The target is a PqqD family protein from Rhizobiaceae.

Target sequence: MPSSISELRQEAGSELNTLWEKSDTVLWAFTSDGIVLHNFTQGICLELDATAHVVWSYLDGRHSTKDIAEKLCELPARGDSSPDGNSAFVIKVIGELLAGGFIRSRQ

Starting minibinder sequence: QSVREANSNGKIAFSIYAEGGKVYAQNWIFDEDTGTFTPDGEPEEIDADEEEAEELSRRINAAMSKEDGEELAAEYAPEAFEEWLNQ

Structure prediction before any mutation:
């Protein structure tokens, strides 16, 4: 369907500039081993490693995908990573969080 | 992998959060049947006012590591946090 395809292309084209914010139904928690996000409406729990947690901390409605990737380039632990690799990582993390209902795009 | 579904039979999770102008601490236990954490008891209300609850929310959302979160839990709910650590 043309409008559906156009809509998907528009969303893909603006993904790096999209602002993200946390869903209201998500509780942040921790265990002895790490960080857990629990989405009450989805019944899904995700564990995040330290780098994914940094991405999560920037999902405050004020940072785009691109902004977050630039922030990751500034971290000492990511000094070996290329800007393109950090962008791909952020896109992947955001995609997984979005699929689980943990975040939404800010309008 | 950097994001993965929780797989933590026997794990107890700890949350500190603000709701309705109040601060709460809650233990959670992993339920294998549902694949998610469920409440392990009732939330404990922490003695804090509305301004402190709003500040906690901002600091939790800004936390960039588990250690940052642990510092906040120890600050706002030291007894509940210590009890969780000893489990």
């Amino acid at each position: 369907m043309p409008s559906s395809i156009s809509e998907l292309r528009q969303e893909a084209g603006s993904e790096l500039n999209t602002l993200w914010e946390k869903s209201d139904t998500v509780l942040w928690a921790f265990t002895s081993d790490g960080i857990v996000l629990h989405n009450f409406t989805q019944g899904i729990c995700l564990e995040l490693d330290a780098t994914a947690h940094v991405v999560w901390s920037y999902l405050d409605g004020r940072h785009s995908t691109k902004d977050i990737a630039e922030k990751l380039c500034e971290l000492p632990a990511r000094g070996d990573s290329s800007p393109d690799g950090n962008s791909a990582f952020v896109i992947k993390v955001i995609g997984e969080l979005l699929a689980g209902g943990f975040i939404r795009s800010r309008q | 992998q950097s994001v993965r579904e929780a797989n933590s039979n026997g794990k107890i999770a700890f949350s500190i959060y603000a709701e309705g102008g109040k601060v709460y601490a809650q233990n959670w236990i992993f339920d294998e049947d549902t694949g998610t954490f469920t409440p392990d008891g009732e939330p404990e209300e922490i003695d804090a006012d509305e301004e402190e609850a709003e500040e906690l929310s901002r600091r939790i959302n800004a936390a960039m590591s588990k250690e940052d979160g642990e510092e906040l839990a120890a600050e706002y709910a030291p007894e509940a946090f210590e009890e969780w650590l000893n489990q």

All structures and binding outcomes described here are computed predictions, and none has been measured.

## Candidate 1: A6L and S65A

The binder loop mutations A6L and S65A come out behind the starting design in the prediction, so the start remains the reference, the best design so far. In it, binder A6 rests against target C45 and shares a backbone hydrogen bond with it, while binder S65 only grazes target W28 and H53. The candidate cannot be placed reliably on the target. Leucine may crowd the backbone pairing, but either mutation could be responsible.

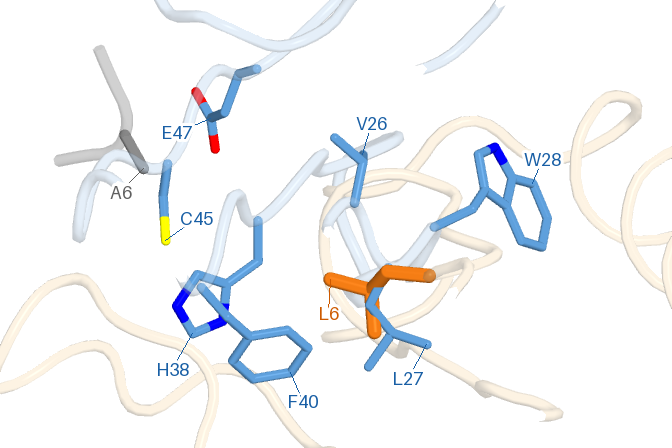
A6L overlaid on the reference pose, with the old side chain gray, the new one orange, and target residues, including C45 and E47, blue. These views use one predicted model apiece and draw its polar contacts as dashes; the discussion ignores those that don't recur across predictions.

## Candidate 2: W28H

W28H, in the binder's third strand, comes out about level with the reference and is not kept. Tryptophan lies against target L27, H38 and F40, whereas the smaller histidine reaches only L27. Binder K11 also loses its salt bridges to target D33 and E47, and binder M64 gains contact with target S57. Neither the large ring nor those bridges appears essential.

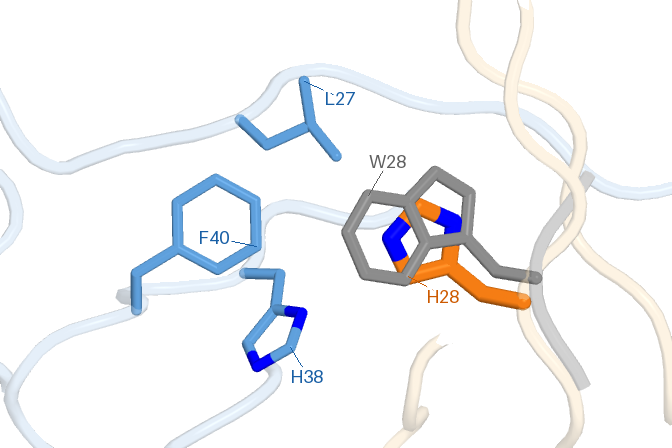
Binder mutation W28H beside target L27, H38 and F40.

## Candidate 3: A13E and A63V

With A13E and A63V, the design falls behind in the prediction. Binder A13, in the second strand, lightly touches target A29, F30 and T31, and the backbone of binder loop residue A63 hydrogen bonds to target H53. No dependable pose emerges for the candidate. A charge beside nonpolar residues or a branched side chain in the loop could each be costly.

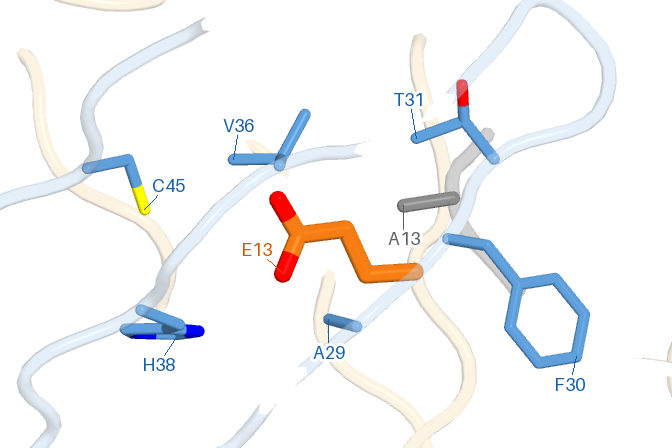
A13E with nearby target residues, including A29, F30 and T31.

## Candidate 4: F81R

F81R, in the binder's third helix, comes out behind the reference. The original phenylalanine packs against target F30, and with arginine the binding arrangement becomes uncertain. A likely reason is that a flexible, charged side chain is a poor substitute in a contact between nonpolar rings.

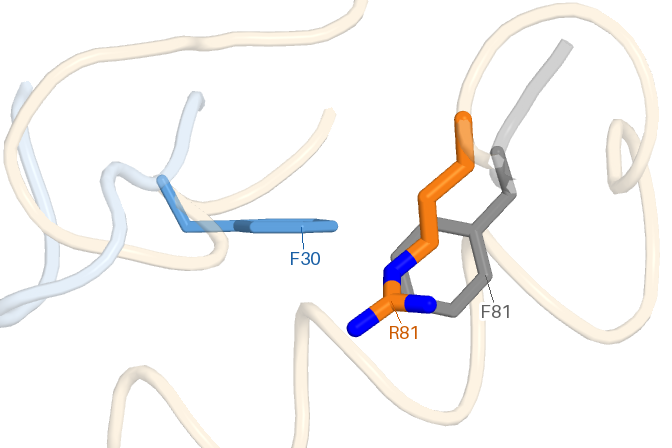
F81R superimposed on the reference pose, next to target F30.

## Candidate 5: E5P

The prediction puts E5P ahead, making it the new reference. In the binder's first strand, glutamate only brushes target C45 and L46, and proline is just as peripheral, adding a faint touch on target E47. That target residue gains a hydrogen bond with the backbone of binder N7 and loses its salt bridge with binder K11.

Proline restricts backbone rotation. It may therefore steady its binder neighbors R4 and A6, whose backbones pair with target E47 and C45.

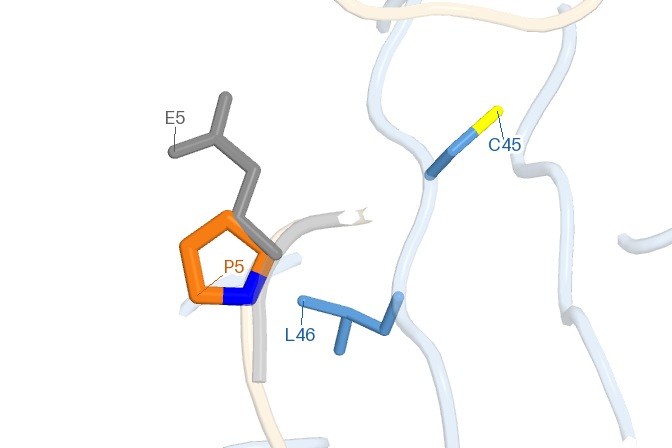
E5P alongside target C45 and L46.

## Candidate 6: S8M

S8M leaves the prediction about even, and the reference stands. The binder's loop serine hydrogen bonds to target E47, while methionine instead leans on target T31 and C45. Elsewhere, binder F37 gains contact with target H38, but the hydrogen bond from binder N7 to target E47 is among the losses. Added packing seems to offset the lost polar contacts.

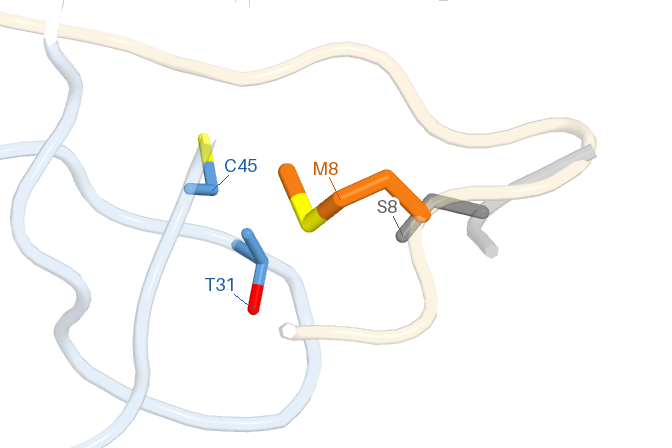
S8M near target T31 and C45, with the earlier binder laid onto the new pose.

## Candidate 7: I12V

I12V roughly ties with the reference and is set aside. From this binder loop, both isoleucine and valine merely skim target F30 and T31. Shortening a branched side chain by one carbon evidently matters little where contact is so light.

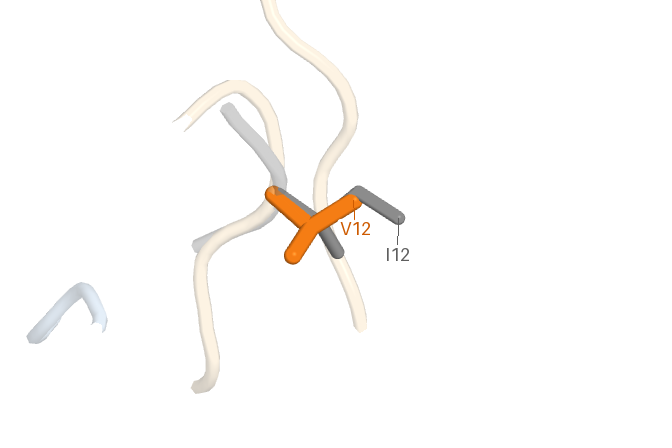
I12V, with no target residue close enough to draw.

## Candidate 8: G35Q

G35Q, in the binder's fourth strand, also finishes about level and is not retained. Glycine makes a glancing contact with target C45, and glutamine finds no lasting partner on the target. The extra polar side chain seems tolerated but unused.

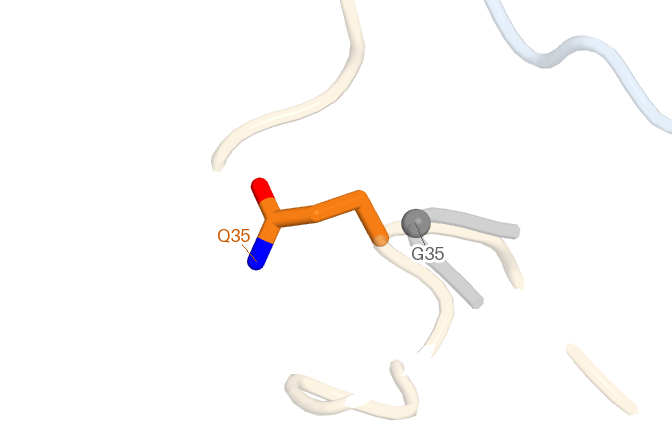
G35Q, without any target residue in drawing range.

## Candidate 9: I12P and I60F

Together, I12P and I60F come out far ahead in the prediction, and both join E5P in the reference. In the binder's first helix, I60 packs against target W28 alone. Phenylalanine reaches both target W28 and F30, and its backbone hydrogen bonds to that tryptophan. Binder P12 stays at the fringe, just touching target F30, T31 and S32.

An aromatic ring plausibly fits the two target rings better than isoleucine does, while proline may stiffen its loop. Because the mutations arrive together, the gain cannot be assigned to either.

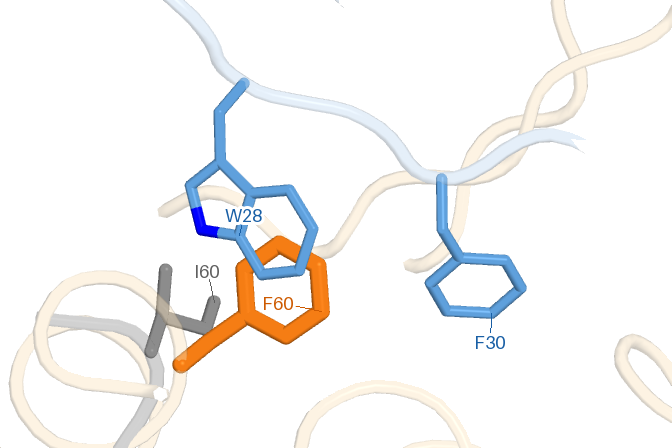
I60F with target W28 and F30.

## Candidate 10: S15M and F81V

The combination of S15M and F81V lands far behind the reference. Binder S15, in the second strand, touches target L27 and A29 and hydrogen bonds to the backbone of target W28, while binder F81 meets target F30. The candidate has no trustworthy pose, so its contacts are unknown. Methionine lacks serine's hydroxyl and valine lacks phenylalanine's reach, and either loss could hurt. The result for F81R is consistent with a need for the ring.

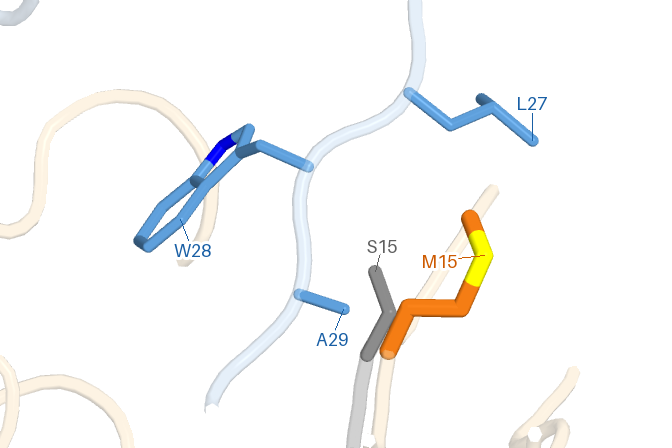
S15M beside target L27, W28 and A29.

## Candidate 11: I16S

I16S comes out far behind in the prediction. Binder I16 has no persistent contact with the target, yet the serine version cannot be positioned with confidence, so interface contacts do not explain the result. Isoleucine favors strands and nonpolar cores, and here it may support the binder's second strand, which presents F14 and S15 to the target.

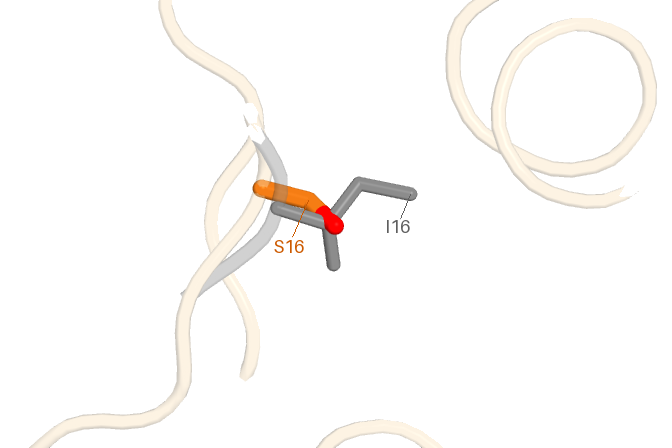
I16S placed on the reference pose, with no target residue near enough to show.

## Candidate 12: F60W

F60W moves ahead in the prediction and becomes the reference. Tryptophan preserves the packing on target W28 and F30, along with the hydrogen bond made by the binder's backbone, and adds one to the backbone of target W28. Binder K66 also gains a hydrogen bond to the backbone of target T31, though it loses contact with target D33.

Unlike phenylalanine, tryptophan has a ring NH that can donate a hydrogen bond. The gain probably reflects one side chain serving both an aromatic surface and a polar backbone group.

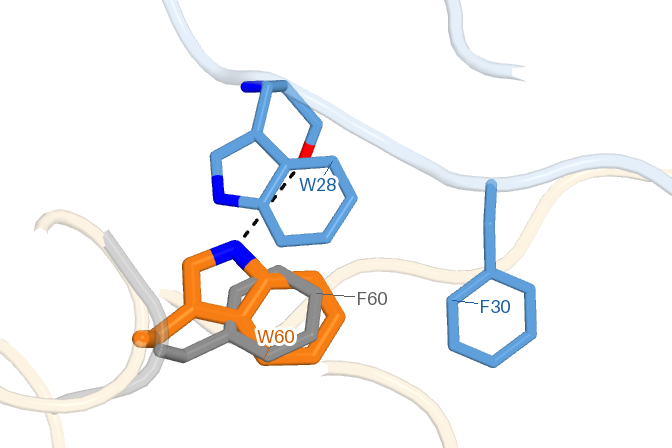
F60W against target W28 and F30.

## Candidate 13: A13F and A73Q

A13F with A73Q puts the design far behind the reference. Binder A13 sits at the edge of target A29, F30 and T31, and binder A73, in the second helix, rests on target F30. No reliable complex is predicted after the change. Larger side chains may overfill the space around target F30, although neither alanine has been replaced on its own.

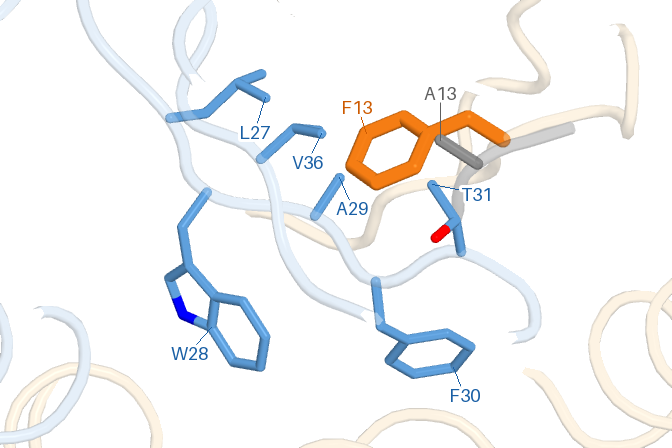
A13F overlaid on the reference pose, among target residues including A29, F30 and T31.

## Candidate 14: F37W

The prediction is essentially unchanged by F37W, so phenylalanine stays. From the binder's fourth strand, either ring covers target V36 and C45. Binder Y17 gains contact with target L27, while binder T36 loses contact with target C45. Tryptophan adds no hydrogen bond here, which may explain why the swap that helps at binder position 60 does little.

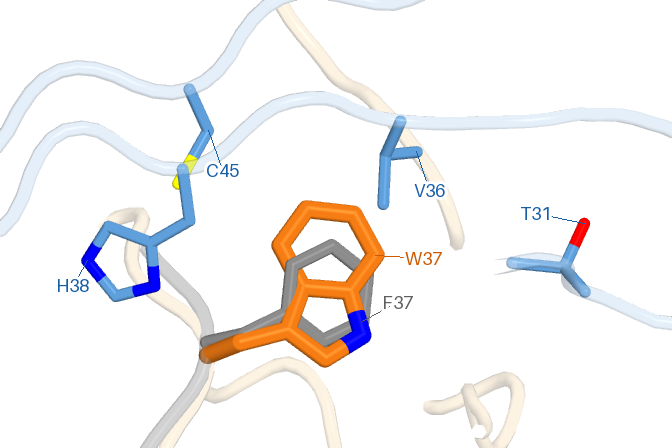
F37W with target T31, V36, H38 and C45.

## Candidate 15: K11N

K11N falls far behind in the prediction. The binder's loop lysine lies against target D33, and the asparagine version yields no convincing pose. A long, positive side chain may suit this acidic neighborhood, or asparagine may alter the loop. Salt bridges alone are an unlikely explanation, since K11 forms no steady one in the reference and candidate 2 loses them without penalty.

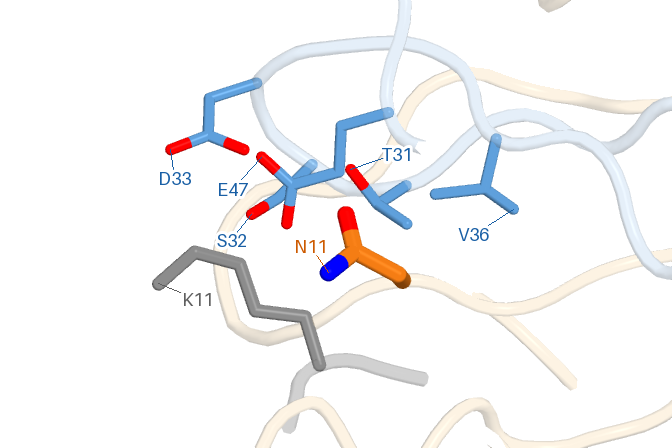
K11N set onto the reference pose, near target T31, S32, D33, V36 and E47.

## Candidate 16: P12S and F14L

P12S and F14L together come out behind the reference. Binder position 12 remains peripheral, and leucine keeps both the packing and the backbone pairing that binder F14 has with target F30. Farther away, binder K66 loses its hydrogen bonds to the backbones of target T31 and S32, and binder T36 loses contact with target G43. A looser loop or the missing aromatic ring could be the cause, and this candidate cannot separate them.

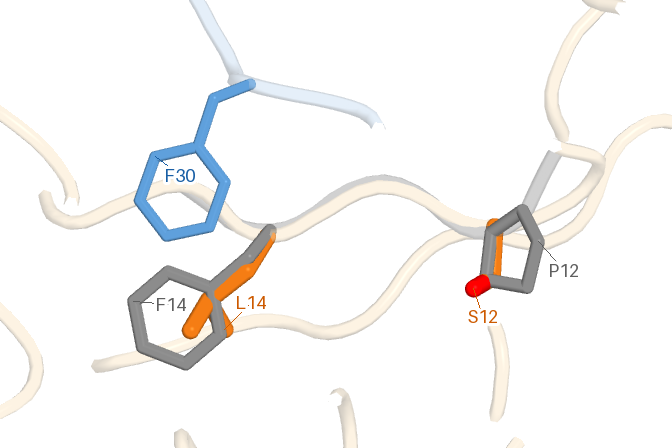
F14L and P12S with target F30.

## Candidate 17: N7T

N7T comes out on a par with the reference and is not adopted. Both loop residues hydrogen bond to target E47 through the binder's backbone, which probably explains why the side chain swap matters little.

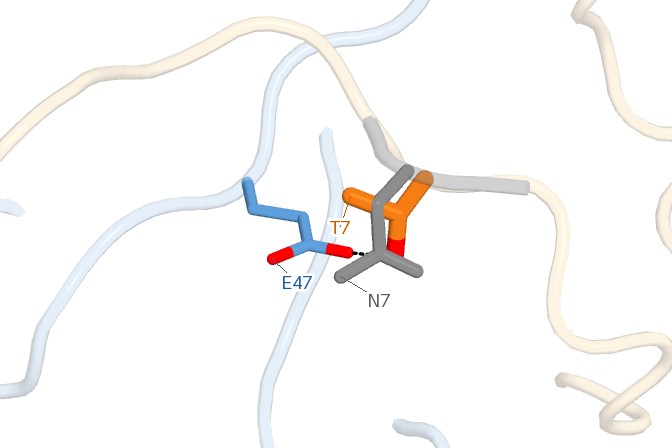
N7T next to target E47.

## Candidate 18: S2M and A6S

With S2M and A6S, the prediction stays about level and the reference holds. Binder S2 hydrogen bonds to target D49 through both backbone and side chain and touches target F89. Methionine instead settles against target L46, L48, A52, V93, E96 and L97, while binder V3 gives up target L48, V93 and E96. Binder position 6 loses its hold on target C45, and binder K11 regains a salt bridge with target E47. Methionine seems largely to take over valine's role, so its many contacts bring no net gain.

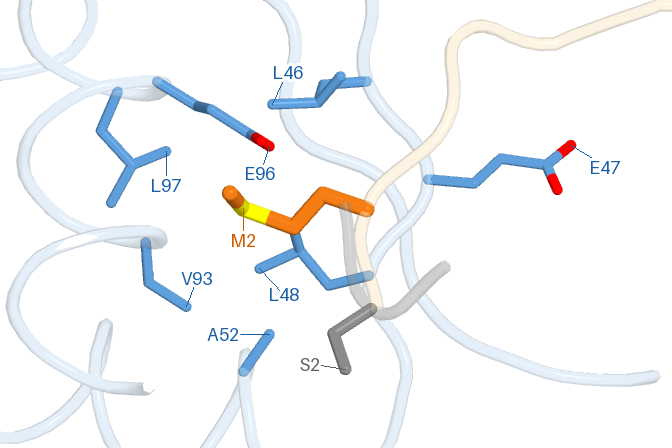
S2M among target L46, E47, L48, A52, V93, E96 and L97.

## The final design

The best design is candidate 12, which carries E5P, I12P and I60W relative to the start. It comes out far ahead of the starting design in the prediction, and its interface is modelled with confidence.

Final sequence: QSVRPANSNGKPAFSIYAEGGKVYAQNWIFDEDTGTFTPDGEPEEIDADEEEAEELSRRWNAAMSKEDGEELAAEYAPEAFEEWLNQ

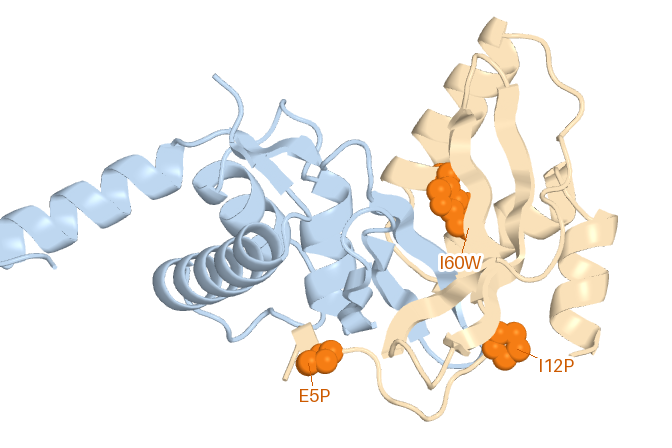
The whole final complex, with the target pale blue, the binder pale orange, and the side chains changed by E5P, I12P and I60W as orange spheres.

## What this target wants from a binder

The predictions favor aromatic packing around target W28 and F30. Tryptophan is the best residue tried at binder position 60, where it meets both and hydrogen bonds to the target backbone. Binder F14, F81 and W84 surround target F30, together with binder K66, E70 and the small A73.

Backbone pairing extends the modelled interface, joining binder S2, R4, A6 and F14 to target D49, E47, C45 and F30, respectively. Nonpolar side chains cover other patches: binder V3 on target L46, L48 and V93, an aromatic at binder position 37 on target V36 and C45, and binder M64 on target V54 and Y58. Within the binder, proline is favored at position 5, while proline at 12 is supported only by paired mutations.

The predictions argue against arginine at binder position 81, asparagine in place of K11, and serine in place of I16, even though the last makes no steady target contact. Less certainly, because the evidence comes from double mutations, they favor keeping binder A13, S15 and A73 small and F14 aromatic.